Changing an antibody Fv against a DUF2249 domain, one step at a time

The target is a DUF2249 domain-containing protein from Halobacteria.

Target sequence: MNVQVMPATTIDLRETPPPERHSKIHDSFEALSSGETLRIINDHEPKPLFYEMQAEVEAFDAANYQCEQDGPQKFVADLPKQ

Starting antibody Fv, heavy and light chains: VH: QVQLVQSGAEVKKPGSSVKVSCKASGGTVSNYVISWVRQAPGQGLEWMGWILSSEDLTNYAQKFQGRVIITADESSNTAYMELNSLKSEDTAVYYCAKTPDSDNIKEIFSELFIFAIWGQGTMVTVSS VL: DIVLTQTPLSLPVSLGDQASISCRSSQSLLGFYGSKRVHWYLQKPGQSPKLLIYKVSNRFSGVPDRFSGSGSGTDFTLKISRVEAEDLGVYFCSQRLGYEAATFGAGTKLELK

Modelled complex:
Amino acid sequence: MNVQVMPATTIDLRETPPPERHSKIHDSFEALSSGETLRIINDHEPKPLFYEMQAEVEAFDAANYQCEQDGPQKFVADLPKQ
Amino acid sequence: QVQLVQSGAEVKKPGSSVKVSCKASGGTVSNYVISWVRQAPGQGLEWMGWILSSEDLTNYAQKFQGRVIITADESSNTAYMELNSLKSEDTAVYYCAKTPDSDNIKEIFSELFIFAIWGQGTMVTVSS
Amino acid sequence: DIVLTQTPLSLPVSLGDQASISCRSSQSLLGFYGSKRVHWYLQKPGQSPKLLIYKVSNRFSGVPDRFSGSGSGTDFTLKISRVEAEDLGVYFCSQRLGYEAATFGAGTKLELK
Repeated sequence: MNVQVMPATTIDLRETPPPERHSKIHDSFEALSSGETLRIINDHEPKPLFYEMQAEVEAFDAANYQCEQDGPQKFVADLPKQ
Repeated sequence: QVQLVQSGAEVKKPGSSVKVSCKASGGTVSNYVISWVRQAPGQGLEWMGWILSSEDLTNYAQKFQGRVIITADESSNTAYMELNSLKSEDTAVYYCAKTPDSDNIKEIFSELFIFAIWGQGTMVTVSS
Repeated sequence: DIVLTQTPLSLPVSLGDQASISCRSSQSLLGFYGSKRVHWYLQKPGQSPKLLIYKVSNRFSGVPDRFSGSGSGTDFTLKISRVEAEDLGVYFCSQRLGYEAATFGAGTKLELK
């Protein structure tokens, strides 16, 4: 990423128990205001999440999705709300 | 119309592994989601995982994480499910199933877990 | 965890009867996923499951119009307006949790009296 955006909230999926992940992502994204960004940290690029949100979530600004590898097993994805 | 043809029945000992194949005809296995679902004798259906090989994506049910490996081989147009460290509780019919045909990745994920076409099933028996 | 409870587990009928099968989710399907992710399958004896209804109420290709689905929130229903012999078997509902999981109900056996 050449430009850093300050996210409104960040979820580290590597630290989030699997049964809690779906609701935590949903609730955090729903709580965003238009123009705000949810940051996800994961051990790989969260492509399934991106594709599902692109398909199902009108408020997801898929065109401005970004993901950058920030180390071994650390991927930082930004999910903007429009 | 795509058909899914699975490998034959297997008898396995506890602690061993099984690899079930699912050959697609009338389509390309890499272009849609293949799920694996099992059914123990007299029991219901249990989803195990899915693969979308064109995007190099897999996802496994938490119960099977670490024991199941789902792969696809484009050259043979075949998906595979390998289950390791077999126990008697793993005795079941194993099905592969595909999502509806789709023209793009958005539709694929909109229809994820809609099991439109099923293989014939593969009986795996785990006994001493 | 989300549990799907089907009732009844066994449904004895005569041919020509109306049949109704219930599927109840342990949690409300809220948010941007909603209730649109409930599907119904029929498994006839000795066969693989076959898709009947997807996204609550849409009939899959080739499924007769005597089959209908409805529901919202936690409660979903499959109805057969007039049971025919080819409809006998076990009916399963399913639910989806994002891209992460699918869950099936335990099944309802539709059988002759």

Nothing here is measured: the structures are predicted, and the verdicts on binding are computed from the interfaces in those structures.

What happens if heavy phenylalanine 109 to leucine is paired with light glutamate 100 to glycine? Residues are numbered straight along each chain. Heavy Phe109, in CDR-H3, rests against the target's Pro48, Tyr51 and Glu52, while light Glu100, in CDR-L3, only grazes Pro18, Arg21 and His22. The double swap is far less likely to bind, by the model, so the starting design remains the baseline. No trustworthy placement emerges, so new contacts can't be read. Perhaps leucine, lacking an aromatic ring, fills the space beside Pro48 and Tyr51 less well.

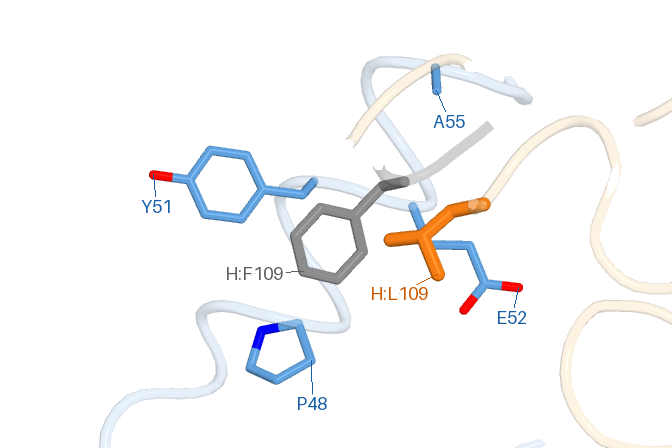
Close-up of heavy phenylalanine 109 to leucine, with the old side chain in gray, the new one in orange and the target's Pro48, Tyr51, Glu52 and Ala55 in blue. Each close-up shows one of several predicted models, with close polar atoms joined by dashes; the text follows the consensus of the predictions, so the two can differ.

Can three neighbors in CDR-H3 change together: heavy isoleucine 105 to proline, lysine 106 to arginine and serine 110 to alanine? In the baseline, Ile105 lies on the target's Tyr51, Lys106 lies along Gln54 and Ala55, and Ser110 hydrogen-bonds to Glu56. The trio is computed to be strongly unfavorable, and the baseline stands. The model can't place the variant with confidence. One plausible factor is that alanine has no hydroxyl with which to keep the bond to Glu56, though three swaps at once leave the blame shared.

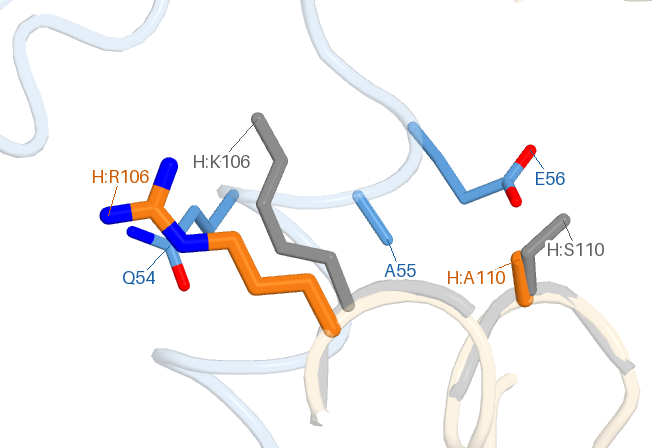
Heavy lysine 106 to arginine and serine 110 to alanine, laid onto the earlier design's pose beside the target's Gln54, Ala55 and Glu56.

Does the site accept heavy lysine 106 to isoleucine together with light arginine 96 to glycine? Lys106 runs along the target's Gln54 and Ala55, and Arg96, in CDR-L3, forms a salt bridge with Glu52. This step comes out far behind in the prediction; neither swap is kept. The variant's pose is too uncertain to show what replaces those contacts. Glycine carries no charge to pair with Glu52, which may be part of the cost.

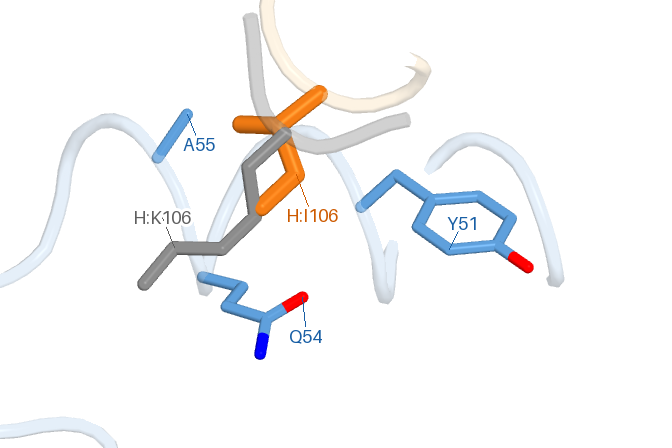
Close-up of heavy lysine 106 to isoleucine near the target's Tyr51, Gln54 and Ala55.

How does the design respond to heavy leucine 57 to glycine and heavy lysine 106 to leucine? Leu57, in CDR-H2, sits on the target's Lys47, Pro48 and Tyr51; Lys106 again covers Gln54 and Ala55. Together the swaps are predicted to weaken binding greatly, and the baseline is unchanged. The new residues have no reliably modelled contacts. Glycine has no side chain to cover Pro48 and Tyr51, a likely contributor, but the step can't separate it from the change at 106.

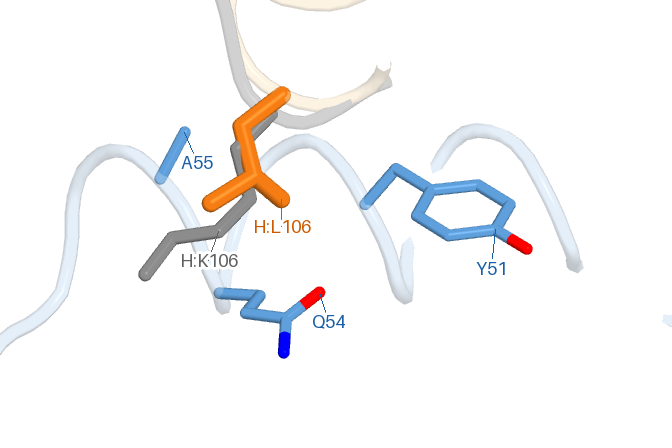
Close-up of heavy lysine 106 to leucine, with the target's Tyr51, Gln54 and Ala55.

What if heavy leucine 57 becomes alanine while light tyrosine 33 becomes tryptophan? Leu57 has the same three target neighbors as before. Tyr33, in CDR-L1, leans on the target's His22 and Glu52 and also hydrogen-bonds to Glu52. By the model, this pair is far less likely to bind, so both original residues stay. The prediction doesn't settle on a pose. Alanine offers less nonpolar surface than leucine, which may loosen the heavy-chain side, but tryptophan's share is unknown.

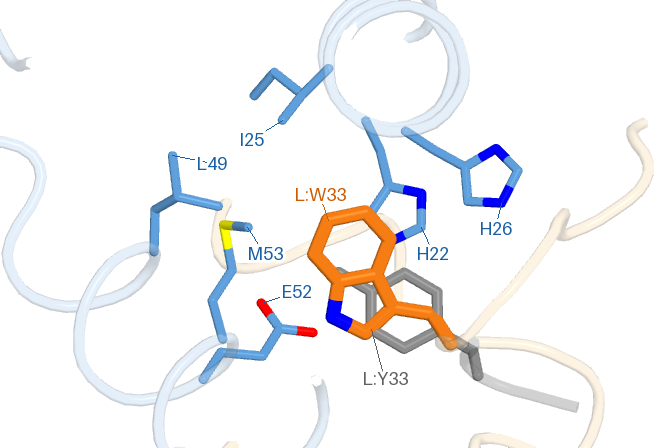
Close-up of light tyrosine 33 to tryptophan near the target's His22, Ile25, His26, Leu49, Glu52 and Met53.

Would a larger side chain at heavy 57 work, with two light-chain changes beside it? The swaps are heavy leucine 57 to phenylalanine, light tyrosine 33 to valine and light glycine 98 to proline. Leu57 covers Lys47, Pro48 and Tyr51 of the target, Tyr33 holds Glu52 and touches His22, and Gly98, in CDR-L3, passes close to His22 and Glu52 without much contact. The result is computed to be very unfavorable; all three are dropped. No dependable new contacts appear. Valine can't form a side-chain hydrogen bond to Glu52, which may matter here.

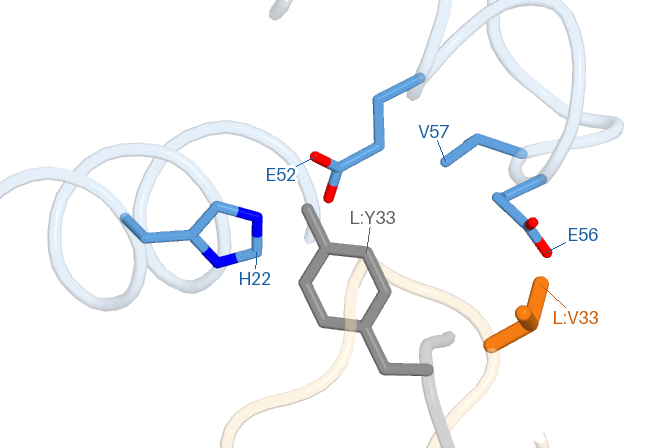
Close-up of light tyrosine 33 to valine near the target's His22, Glu52, Glu56 and Val57.

What does changing charge do? This step combines heavy glutamate 55 to glutamine, light arginine 37 to leucine and light arginine 96 to glutamate. Glu55, in CDR-H2, hydrogen-bonds to the target's Tyr51 and rests on it. Arg37, in CDR-L1, forms salt bridges with Glu52 and Glu56, and Arg96 pairs with Glu52. The combination falls far behind in the prediction, leaving the baseline in place. The binding pose is unresolved. Glutamate at 96 would put negative charge near the target's negative Glu52, so repulsion is a reasonable suspect.

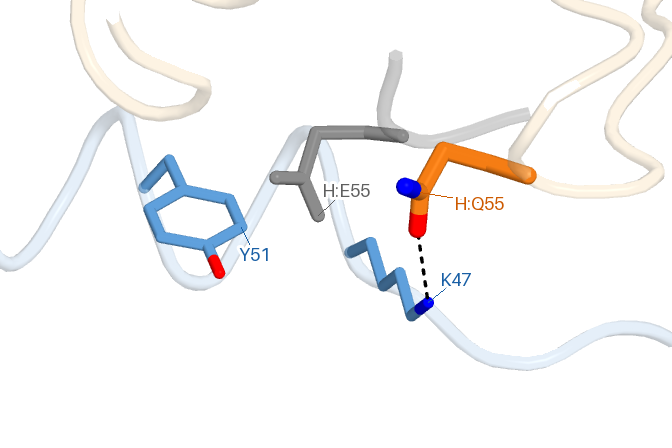
Close-up of heavy glutamate 55 to glutamine, with the target's Lys47 and Tyr51.

Is heavy leucine 57 to isoleucine a small enough change, when light glycine 98 to lysine comes with it? Leu57 lies over the target's Lys47, Pro48 and Tyr51, and Gly98 just brushes His22 and Glu52. The pair is predicted to weaken binding by a wide margin and isn't carried forward. The model offers no pose to trust. The contacts don't explain this: isoleucine is as greasy as leucine, and a positive lysine might be expected to suit Glu52.

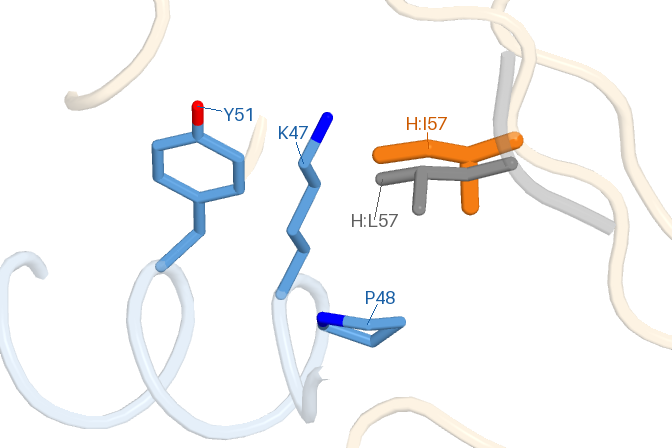
Close-up of heavy leucine 57 to isoleucine, with the target's Lys47, Pro48 and Tyr51.

How much rests on one hydroxyl? Light tyrosine 33 to phenylalanine removes it, alongside heavy leucine 57 to alanine and light leucine 97 to methionine. Tyr33 touches the target's His22 and hydrogen-bonds to Glu52, Leu57 covers Lys47, Pro48 and Tyr51, and Leu97, in CDR-L3, sits against His22. The triple swap is far less likely to bind, by the model, and the baseline holds. Replacement contacts can't be assigned. Phenylalanine keeps the ring but can't make the bond to Glu52, a possible part of the loss.

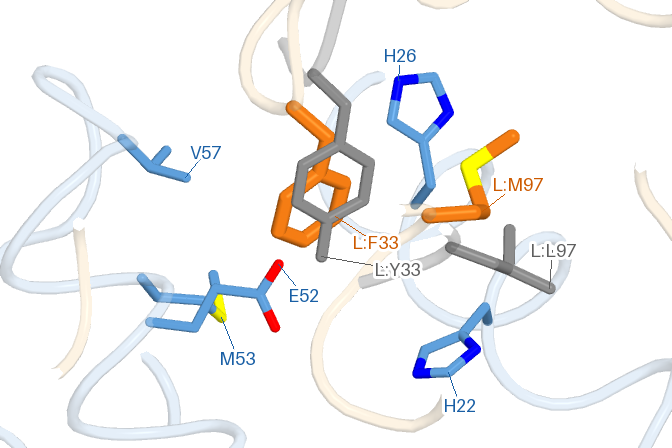
Close-up of light tyrosine 33 to phenylalanine and leucine 97 to methionine near the target's His22, His26, Glu52, Met53 and Val57.

What follows from light leucine 97 to proline with light tyrosine 99 to asparagine? Leu97 rests on the target's His22. Tyr99, also in CDR-L3, lies on Pro48 and Leu49, and its backbone hydrogen-bonds to Glu52. The swaps are computed to be heavily unfavorable, so they go no further. The model reaches no confident arrangement. Asparagine is smaller and polar, and probably covers Pro48 and Leu49 less well than tyrosine's ring.

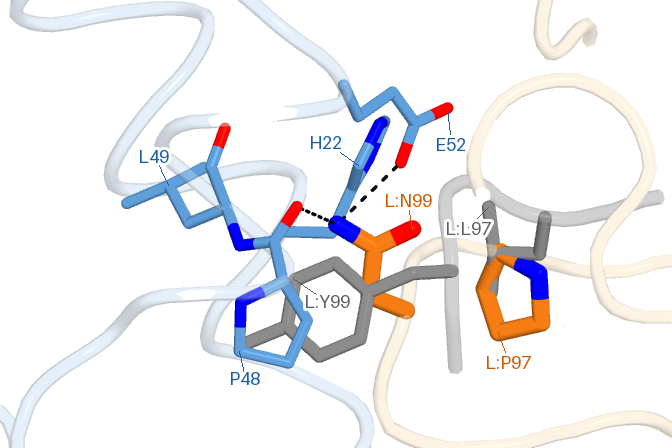
Close-up of light tyrosine 99 to asparagine and leucine 97 to proline near the target's His22, Pro48, Leu49 and Glu52.

Can aliphatic side chains stand in for aromatic ones? Heavy phenylalanine 109 becomes valine and light tyrosine 99 becomes leucine, with light leucine 97 to glycine as well. Phe109 touches the target's Pro48, Tyr51 and Glu52; Tyr99 covers Pro48 and Leu49 and bonds to Glu52 through its backbone; Leu97 meets His22. This version comes out far behind in the prediction, and the baseline remains. Its contacts are undefined. Losing two aromatic rings around Pro48 may contribute, but the glycine swap clouds the answer.

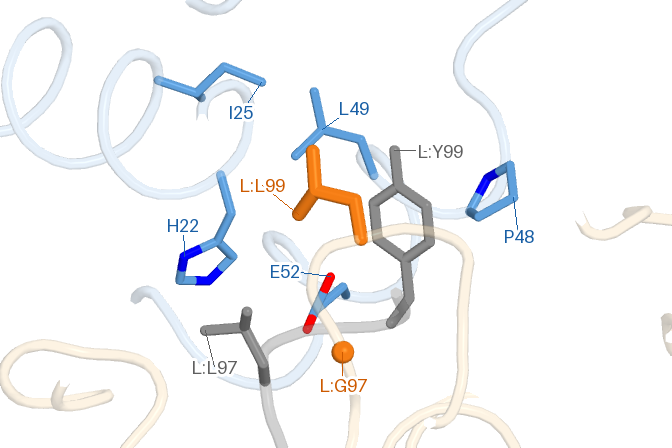
Close-up of light tyrosine 99 to leucine and leucine 97 to glycine near the target's His22, Ile25, Pro48, Leu49 and Glu52.

What about a long, positive side chain, light tyrosine 99 to lysine, beside light leucine 97 to glycine? As before, Tyr99 covers the target's Pro48 and Leu49 with a backbone bond to Glu52, and Leu97 sits on His22. Binding is predicted to weaken greatly, and neither swap is retained. The variant has no well-supported pose. Lysine lacks an aromatic ring and carries a charge, which may suit nonpolar Pro48 and Leu49 poorly.

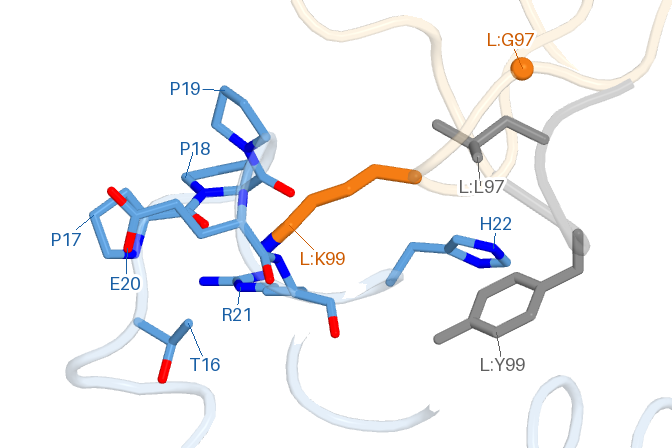
Light tyrosine 99 to lysine and leucine 97 to glycine, laid onto the earlier design's pose beside the target's Thr16, Pro17, Pro18, Pro19, Glu20, Arg21 and His22.

Can light phenylalanine 32 to tryptophan and heavy isoleucine 105 to proline be made together? Phe32, in CDR-L1, touches the target's His26 and Val57 and bonds to His26 through its backbone; Ile105 lies on Tyr51. The pair is more likely to bind, by the model, and both swaps enter the new baseline. Trp32 now meets His22, Ile25, His26, Phe29, Met53 and Val57, and hydrogen-bonds to Glu30. Pro105 has no lasting contact, and some heavy-chain contacts with Tyr51 and Ala55 disappear. Tryptophan's larger aromatic surface may outweigh those losses, though the swaps aren't tested apart.

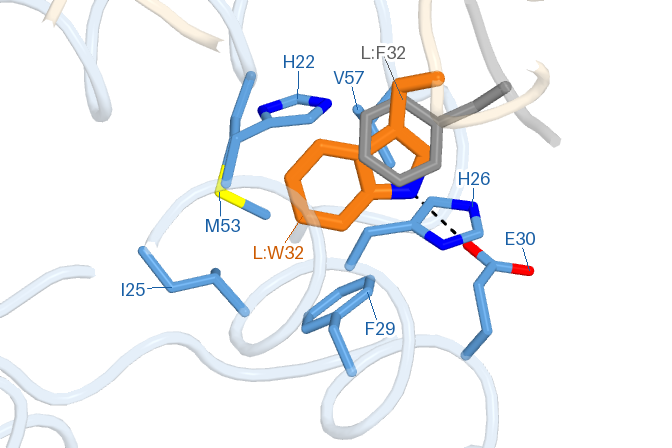
Close-up of light phenylalanine 32 to tryptophan near the target's His22, Ile25, His26, Phe29, Glu30, Met53 and Val57.

How does this baseline take heavy leucine 57 to glycine plus light tyrosine 99 to glycine? Leu57 now touches only the target's Pro48, while Tyr99 hydrogen-bonds to His44 and covers Pro48 and Leu49. The double swap is computed to be strongly unfavorable; the baseline with Trp32 and Pro105 stays. No confident pose comes back. Both glycines remove side chains that cover Pro48, a likely but unseparated cause.

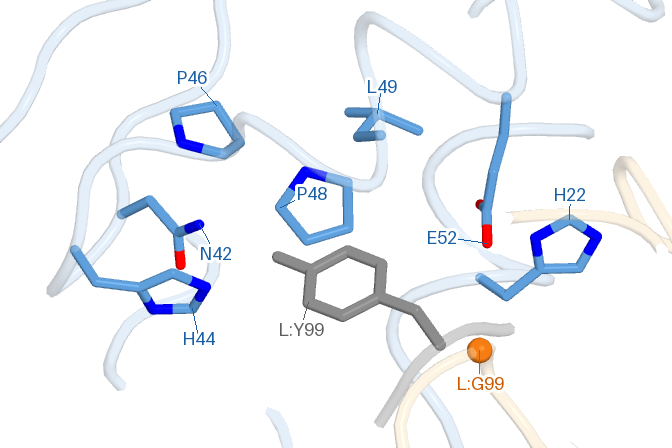
Light tyrosine 99 to glycine, laid onto the earlier design's pose beside the target's His22, Asn42, His44, Pro46, Pro48, Leu49 and Glu52.

Do residues away from the contacts matter? Heavy tyrosine 32 to phenylalanine, in CDR-H1, joins light arginine 37 to asparagine. In this baseline neither original residue has a steady contact with the target. The step comes out ahead in the prediction, and both swaps are carried forward. Neither new residue gains a steady contact either, so the contacts don't explain the improvement.

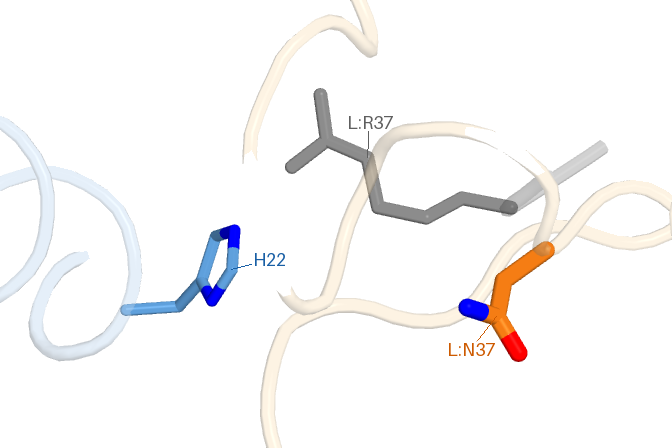
Close-up of light arginine 37 to asparagine, with the target's His22.

Finally, what do heavy proline 105 to isoleucine, heavy serine 110 to arginine and light leucine 30 to isoleucine do together? Pro105 has no steady contact, Ser110 just reaches the target's Glu56, and Leu30, in CDR-L1, is only marginally near His26. The trio is predicted to strengthen binding, and all three are kept. Ile105 lies on Tyr51 once more. Arg110 forms a salt bridge with Glu56, hydrogen-bonds to the backbone of Ala55 and rests on both; Lys106 regains Ala55. Ile30 has no steady contact. Arginine's positive charge beside Glu56 is a plausible help, though its share isn't isolated.

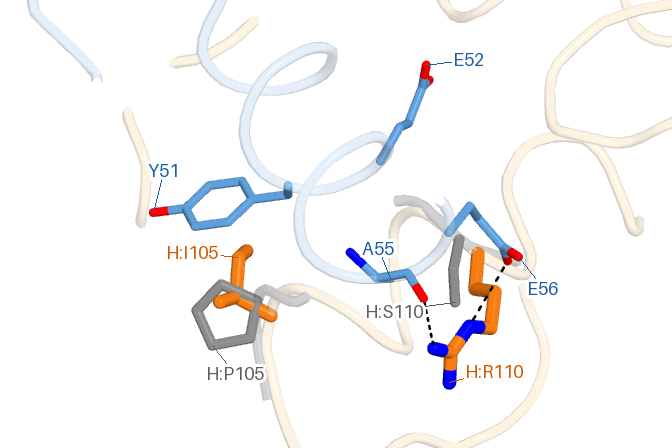
Close-up of heavy serine 110 to arginine and proline 105 to isoleucine near the target's Tyr51, Glu52, Ala55 and Glu56.

This last design is the best overall. It is computed to be far more favorable than the start, though its predicted interface is only moderately confident.

Final antibody Fv, heavy and light chains: VH: QVQLVQSGAEVKKPGSSVKVSCKASGGTVSNFVISWVRQAPGQGLEWMGWILSSEDLTNYAQKFQGRVIITADESSNTAYMELNSLKSEDTAVYYCAKTPDSDNIKEIFRELFIFAIWGQGTMVTVSS VL: DIVLTQTPLSLPVSLGDQASISCRSSQSLIGWYGSKNVHWYLQKPGQSPKLLIYKVSNRFSGVPDRFSGSGSGTDFTLKISRVEAEDLGVYFCSQRLGYEAATFGAGTKLELK

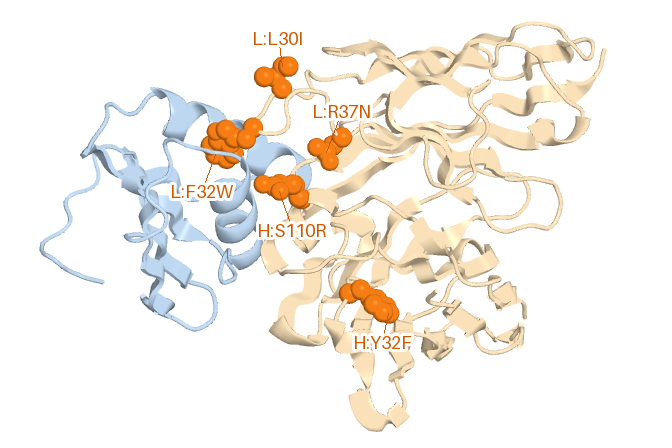
The whole final complex, with the target in pale blue, the binder in pale orange and the side chains that differ from the start as orange spheres.

What, then, do the predictions favor against this target? Around Pro48 and Tyr51, they favor nonpolar and aromatic cover from heavy Trp50, Leu57 and Phe109, with light Tyr99 reaching Pro48 and Leu49. Every replacement tried at Leu57, Phe109 or Tyr99 falls far behind, always with companion swaps; Trp50 is never changed. Heavy Ile105 adds contact with Tyr51, but proline there also appears in an improved design.

Around His22, Ile25, His26, Phe29, Met53 and Val57, a large aromatic at light 32 looks well suited, with tryptophan also bonding to Glu30. The target's acidic Glu52 and Glu56 favor partners that are positive or can hydrogen-bond: light Tyr33 and Arg96 at Glu52, and heavy Arg110 at Glu56. Light Arg37 is less clear, since leucine there accompanies a large loss and asparagine a gain, after its own contacts have gone.

The safer course is to avoid glycine at contact positions, negative charge facing Glu52, and casual changes at heavy Lys106 or light Leu97 and Gly98, where every combination tried does much worse. Since no swap is ever tested alone, these are leanings to check one residue at a time, not rules.